User: The target is the bacterial CRISPR-associated endoribonuclease Cas2: MMFVLVAYDISDTSRRNRVAKILSSCGERVNFSVFECEFKKAEIFRKLKRELKGAIRPKEDHVRYYPICRKCRNKISVQGYGGTTGHETVRFA

The starting nanobody, numbered sequentially, is: EVQLQESGGGLVQAGGSLRLSCAASGSISSNSIVGWYRQAPGKQREVVAVITPRGRLEYVDSVKGRFTISRDNAKNTVYLQMNSLKPEDTAVYYCNVILLDGGIRYEWGKGTLVTVSS

Predicted starting complex, target first:
């Protein structure tokens, strides 16, 4: 089990929303610019990185990946990022 | 380790203004994500505003045009200017910093109560 924090800084609203949609399938939103993701296998993480690479413009957009320990994960559920609630079926302790 | 302390909360009439401050006990790296969150009674904590490391500002729809997030790097302080306050803005407001240098740490303030009366 890999835990990865994904932080992005994307000025274009359309591309930013697409990145957030992709990350929502594999992680919990921390805020407008950060998701905490879990991957059972490194291959799944590599596929995500390829998908995100296709969704951004590398000269303008920044996406950074930070491996994190289980204890380092955000412990507080957060919502309210433009009318979409967070994942209610996954809780952080 | 960085400690955060909010101030500026209080009781205000609807339509009024408040300015919240969040003082950090140490230097906040430019590679940090700073933000304000709030938690109303009986609700989950929600993100209000964020400043990205590159200075991009994001706001929840319900506060756009009324709230302004800013930071003063020289003072290690983050601000939330709240104008045209509504009763639904009543909440405990929390400052948060996500430190991305070295290791990942989430730093939260203790919160400051904002009460908006009708």
């Amino acid at each position: 089990m890999m835990f990865v924090l994904v932080a992005y800084d994307i000025s274009d609203t359309s591309r930013r929303n697409r990145v957030a949609k992709i990350l929502s399938s594999c992680g919990e939103r921390v805020n407008f610019s950060v998701f905490e993701c879990e991957f059972k296998k490194a291959e799944i993480f590599r596929k995500l990185k390829r998908e995100l690479k296709g969704a951004i413009r590398p000269k303008e957009d920044h996406v950074r990946y930070y491996p994190i320990c289980r204890k380092c994960r955000n412990k507080i559920s957060v919502q309210g990022y433009g009318g979409t609630t967070g994942h209610e079926t996954v809780r952080f302790a | 380790e960085v400690q955060l302390q909010e101030s500026g909360g209080g009781l205000v009439q609807a339509g009024g203004s408040l300015r919240l401050s969040c003082a950090a006990s140490g230097s906040i790296s430019s590679n940090s994500i700073v933000g304000w969150y709030r938690q109303a009674p009986g609700k989950q904590r929600e993100v209000v505003a964020v400043i990205t490391p590159r200075g991009r500002l994001e706001y929840v729809d319900s506060v756009k045009g009324r709230f302004t997030i800013s930071r003063d790097n020289a003072k290690n302080t983050v601000y939330l200017q709240m104008n045209s306050l509504k009763p639904e803005d009543t909440a405990v407001y929390y400052c948060n910093v996500i430190l991305l240098d070295g290791g990942i740490r989430y730093e939260w303030g203790k919160g400051t109560l904002v009460t908006v009366s009708s």

Reply: All structures and binding outcomes here come from modelling, not measurement.

User: Is binding impaired by I33V in CDR1 with L100E in CDR3?

Reply: Yes, it is predicted to weaken, so the starting design remains the reference. The binder's Ile33 only grazes the target, but Leu100 rests against target Tyr66, where a charge may be unwelcome. The mutant has no reliable pose to confirm this.

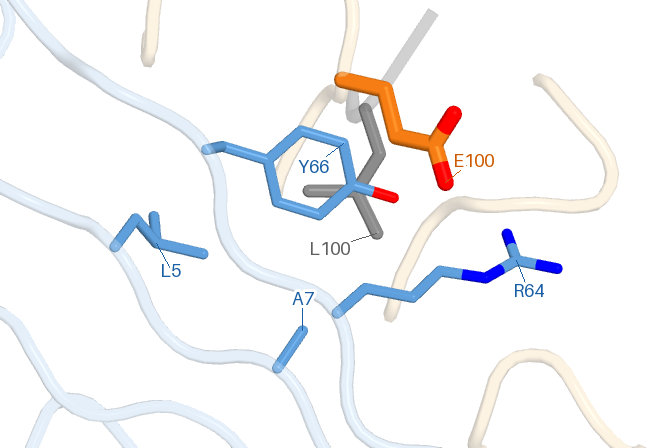
L100E overlaid on the earlier pose near target Leu5 and Tyr66, with the old side chain gray, the new orange and target residues blue. Dashes in these pictures mark polar contacts in a single prediction; a bond that most other predictions lack is treated as absent in the text.

User: True or false: with V50Q in CDR2 and G102R in CDR3, binding stays about the same?

Reply: False; predicted binding improves, and this becomes the reference. Gln50 keeps valine's packing against target Asn31 and Phe32, and its amide adds hydrogen bonds to Asn31, Ser33 and the Phe32 backbone. Position 102 makes no lasting contact either way, so glutamine is the likelier, though unproven, cause.

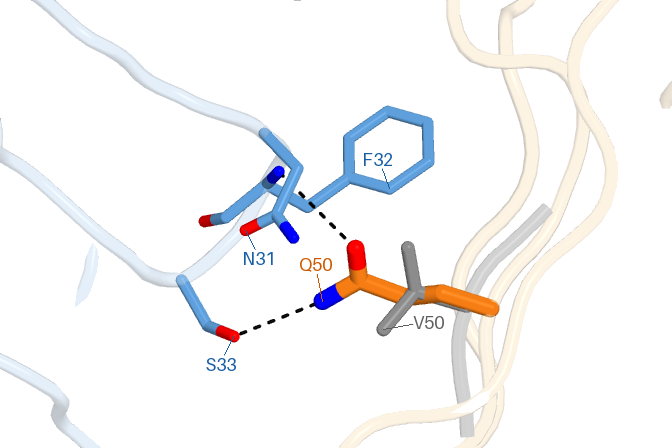
V50Q beside target Asn31, Phe32 and Ser33.

User: Is E58D in CDR2 harmful or helpful?

Reply: Helpful in the prediction, and it is kept. The shorter Asp58 still lies against target Phe32 but loses the salt bridge to Arg16. Binder Val47 gains a backbone hydrogen bond with target Gln79, though the contacts don't clearly explain the improvement.

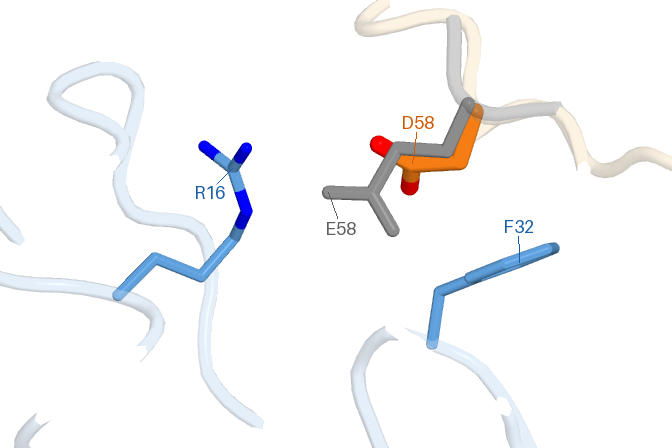
E58D beside target Arg16 and Phe32.

User: Do I33R, D58P and CDR3's Y106W impair binding?

Reply: Yes, severely in the model, and no dependable pose emerges. Tryptophan lacks the hydroxyl with which Tyr106 can hydrogen-bond to target Glu36, proline constrains the backbone beside target Phe32, and arginine brings charge near target Val34. Any could be responsible.

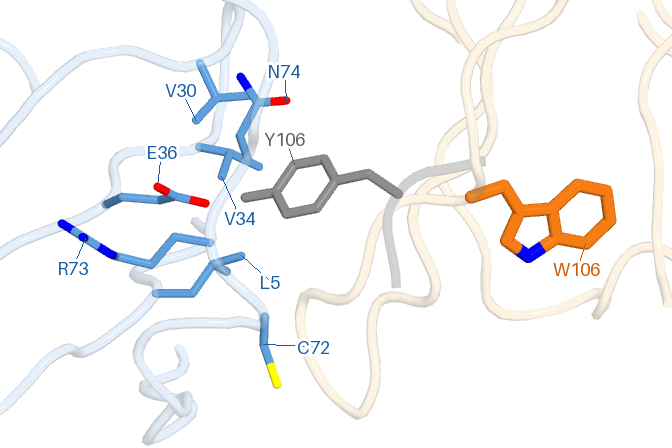
Y106W overlaid on the earlier pose near target Leu5, Glu36 and Asn74.

User: True or false: the mutant with D58N and CDR3's I104F binds about as well as the reference?

Reply: False; it is predicted to bind far worse, with no trustworthy pose. Binder Ile104 fits against target Leu5, Tyr66 and Ile68, where an aromatic ring may be too bulky. Asn58 also removes a charge beside target Phe32, so the cause is uncertain.

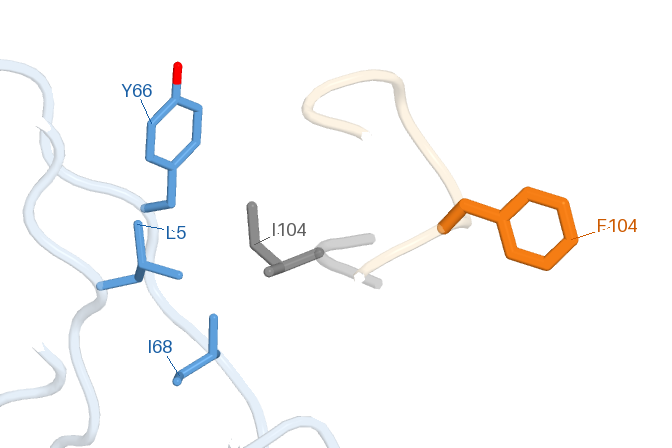
I104F overlaid on the earlier pose near target Leu5, Tyr66 and Ile68.

User: Do R54Y and Y59L, both in CDR2, harm or help the complex?

Reply: They harm it, the model says. Tyr54 gains a hydrogen bond to target Arg64 but loses arginine's bonds to the Asp9 and Glu60 backbones. The binder shifts, giving up framework contacts with target Ile76, Val78 and Gln79 while gaining others. Position 59 only brushes target Phe32 either way.

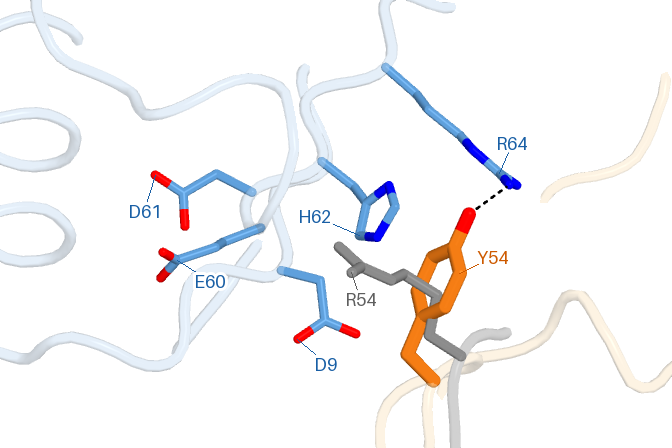
R54Y among target Asp9, Glu60, His62 and Arg64.

User: Is binding impaired by S29P in CDR1 with I104V?

Reply: Not at all; predicted binding is enhanced, and both replacements carry forward. Position 29 has no stable contact before or after. The smaller Val104 leaves target Tyr66 but holds Leu5 and Ile68, while binder Ile33 and Ile98 meet target Val34. Less bulk may let neighbours settle closer.

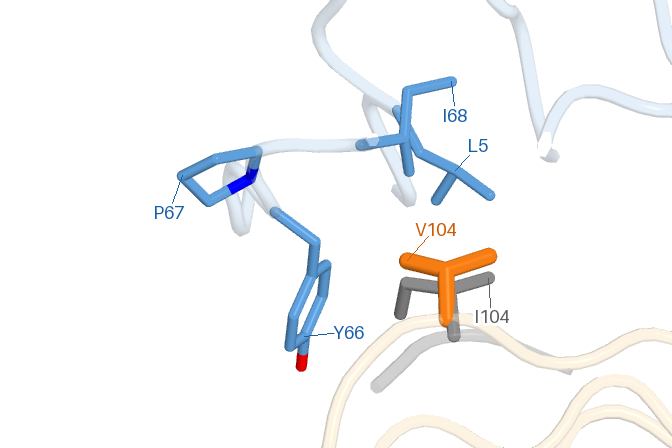
I104V beside target Leu5, Tyr66 and Ile68.

User: True or false: R54Y with CDR3's I98F leaves binding about equal?

Reply: False; computed binding is far worse. Tyr54 trades target Asp9, Glu60 and His62 for Arg64 and Tyr66, and Phe98 moves from target Val34 to Leu5 and Val30. The rings may push the binder out of register, and its Tyr37 loses a hydrogen bond to target Asn31.

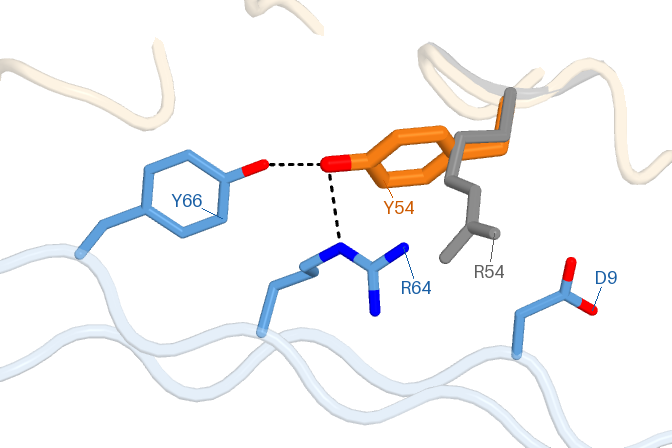
R54Y near target Asp9, Arg64 and Tyr66, with the old binder overlaid on the new pose.

User: Is CDR2's R56Y with L100V harmful or helpful?

Reply: Harmful, as predicted. Tyr56 lies against target Asp9 and Ser11, without arginine's salt bridge to Asp9 or its hydrogen bond to the Ile10 backbone. The shorter Val100 keeps target Tyr66 but loses Leu5, and the pose moves. Either loss could matter.

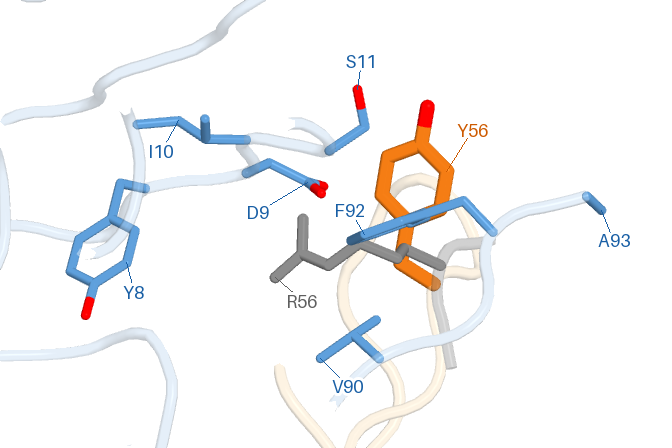
R56Y near target Asp9, Ile10 and Ser11.

User: Is binding impaired by R54L, R56Y and I98W?

Reply: Yes, the predicted loss is large, and no convincing pose forms. Replacing both arginines removes side chains that bond to target Asp9 and Glu60, while tryptophan may crowd target Val34.

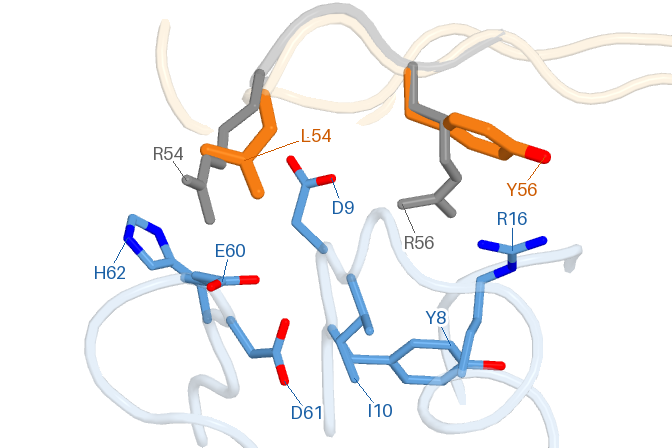
R56Y and R54L overlaid on the earlier pose near target Asp9, Glu60 and His62.

User: True or false: T52S, P53I and R54D, all in CDR2, leave binding about unchanged?

Reply: False; the mutant is predicted to bind better and becomes the reference. In a shifted pose, Ser52 preserves the hydrogen bond to target Asp9. Ile53 reaches target Arg64 and Tyr66, whereas proline only skimmed Asp9. Asp54 keeps a hydrogen bond to target His62 and forms a salt bridge with Arg64, perhaps offsetting repulsion from Asp9. Their separate contributions are unknown.

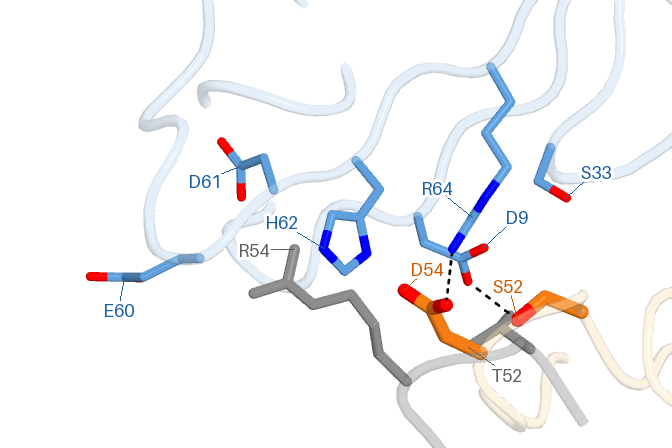
R54D and T52S near target Asp9, His62 and Arg64.

User: Are R56K, L100T and V104L harmful or helpful?

Reply: Very harmful in the model, which finds no reliable pose. Binder Leu100 and Val104 both cover target Leu5 and Tyr66; threonine adds polarity there and leucine adds bulk, possibly spoiling the fit. Lys56 retains the positive charge that sat near target Arg16.

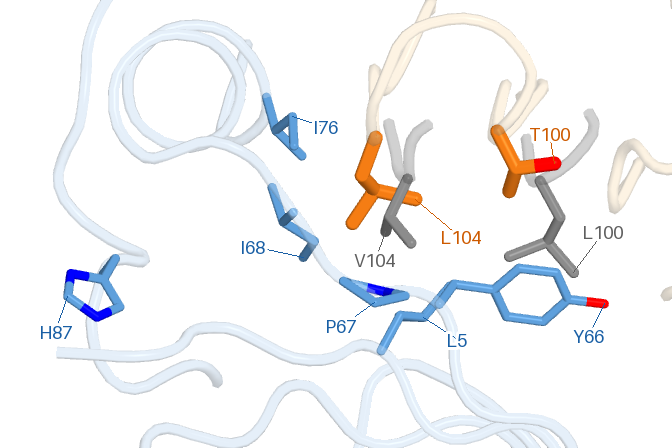
V104L and L100T near target Leu5, Tyr66 and Ile68.

User: Does I98Q alone impair binding?

Reply: Yes, predicted binding falls sharply, and the pose becomes uncertain. Binder Ile98 has only glancing contact with target Leu5, Val30, Asn31 and Val34, so contacts alone don't explain this. A compact, branched hydrocarbon may suit that mostly nonpolar patch or support CDR3's shape.

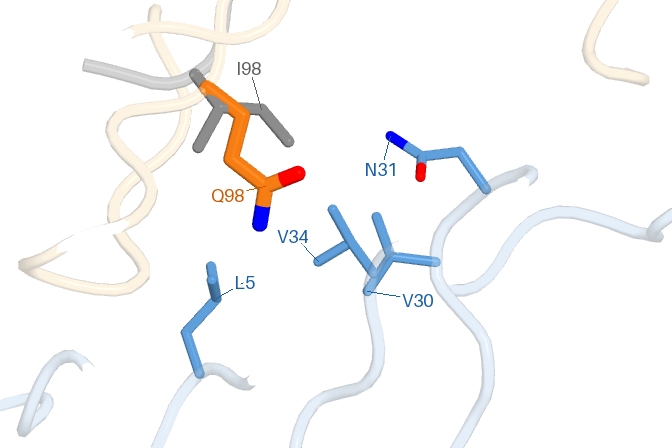
I98Q overlaid on the earlier pose near target Leu5, Val30, Asn31 and Val34.

User: True or false: the Q50V, I98F and Y106Q mutant roughly matches the reference?

Reply: False; it is expected to bind far worse and lacks a credible pose. Val50 cannot make glutamine's side-chain hydrogen bonds to target Asn31, Phe32 and Ser33. Gln106 may fall short of target Glu36, and Phe98 enlarges a sensitive position.

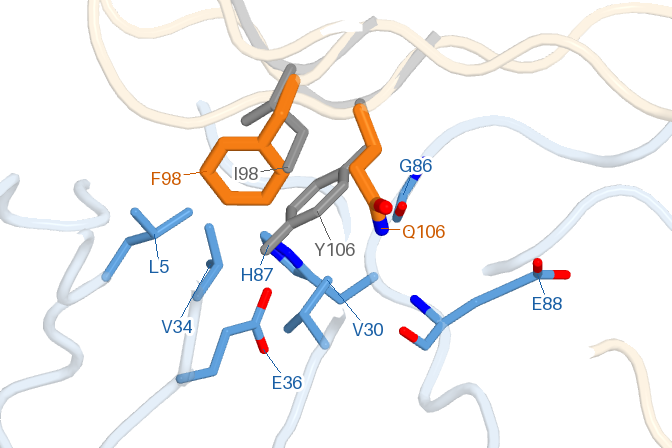
Y106Q and I98F overlaid on the earlier pose near target Val30, Val34 and Glu36.

User: Do I33T, I53T and L100R harm or help?

Reply: They do great harm in the prediction, leaving no dependable pose. All three make nonpolar side chains polar or charged. That plausibly undermines Ile53's packing with target Arg64 and Tyr66, and Leu100's with Leu5 and Tyr66.

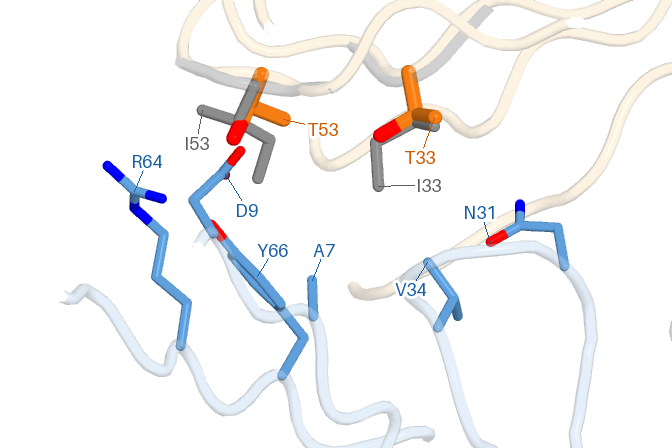
I53T and I33T overlaid on the earlier pose near target Val34, Arg64 and Tyr66.

User: Is binding impaired by I53R with I98M?

Reply: Yes, greatly, according to the model. Arg53 gains a salt bridge to target Asp9 but faces Arg64's like charge and loses isoleucine's packing. The binder shifts, Met98 meets target Ile76, and hydrogen bonds from Gln50 to target Asn31 and from Ser52 and Asp54 to target Asp9 disappear.

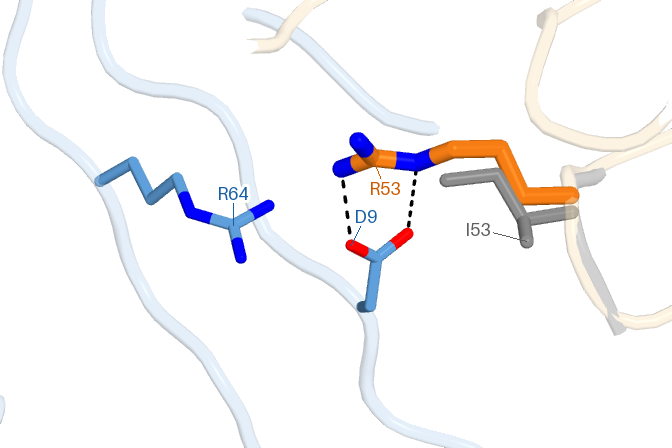
I53R near target Asp9 and Arg64, with the old binder overlaid on the new pose.

User: True or false: S52V with D58I binds about as well as the reference?

Reply: False; predicted binding is far weaker, with no settled pose. Valine lacks the hydroxyl Ser52 offers target Asp9, and isoleucine replaces the acid beside target Phe32. Either may be the problem.

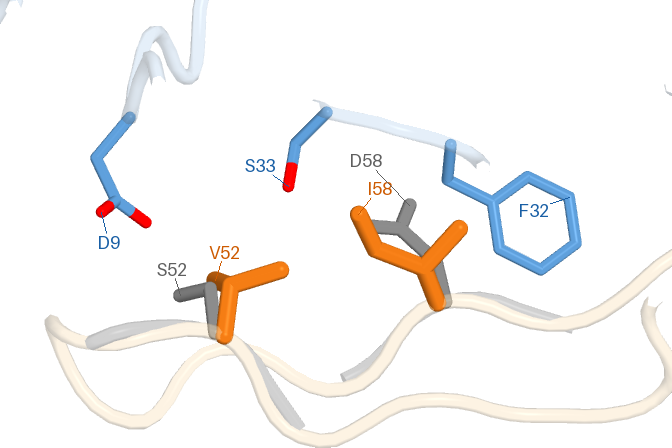
S52V and D58I overlaid on the earlier pose near target Asp9, Phe32 and Ser33.

User: Are I33M, S52Y and R56H harmful or helpful?

Reply: Strongly harmful as modelled, again without a reliable pose. Tyr52 has a hydroxyl, but probably too far out to replace serine's bond to target Asp9. Changes at 33, near target Val34, and 56, near target Arg16, may also contribute.

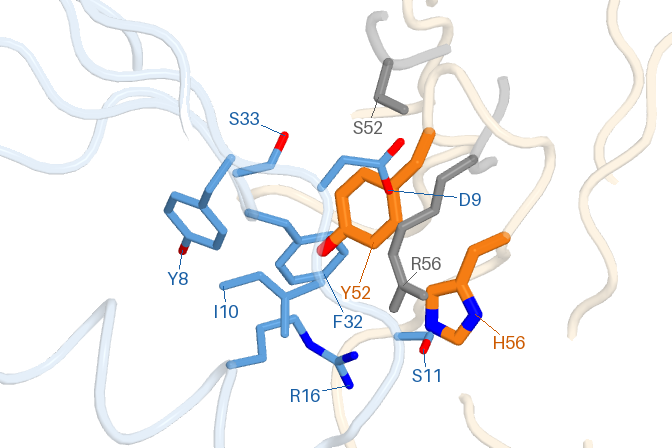
S52Y and R56H near target Asp9, Arg16 and Ser33.

User: Which design is best overall, and what does this target want?

Reply: The best carries S29P, V50Q, T52S, P53I, R54D, E58D, G102R and I104V. It is predicted to bind far better than the start, with a confidently modelled interface: EVQLQESGGGLVQAGGSLRLSCAASGSIPSNSIVGWYRQAPGKQREVVAQISIDGRLDYVDSVKGRFTISRDNAKNTVYLQMNSLKPEDTAVYYCNVILLDRGVRYEWGKGTLVTVSS

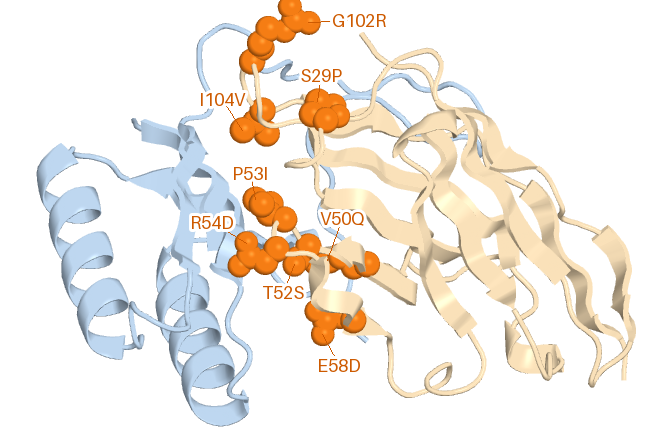
The final complex, with the target pale blue, the binder pale orange and changed side chains as orange spheres.

The predictions favor a largely polar CDR2: Gln50 bonding to target Asn31, Phe32 and Ser33, a small hydroxyl at 52 for target Asp9, Asp54 for target His62 and Arg64, and a short acid at 58 beside target Phe32. Binder Tyr37 and Tyr106 supply hydrogen bonds to target Asn31 and Glu36.

They also favor modest aliphatic side chains: Ile53 against target Arg64 and Tyr66, and Leu100 and Val104 over target Leu5 and Tyr66, with Ile98 nearby.

They disfavor polarity at those aliphatic positions, rings at 52, 54, 98 or 104, and replacing binder Ile33 or Arg56. Only E58D and I98Q appear alone, so the other preferences are inferred from combinations.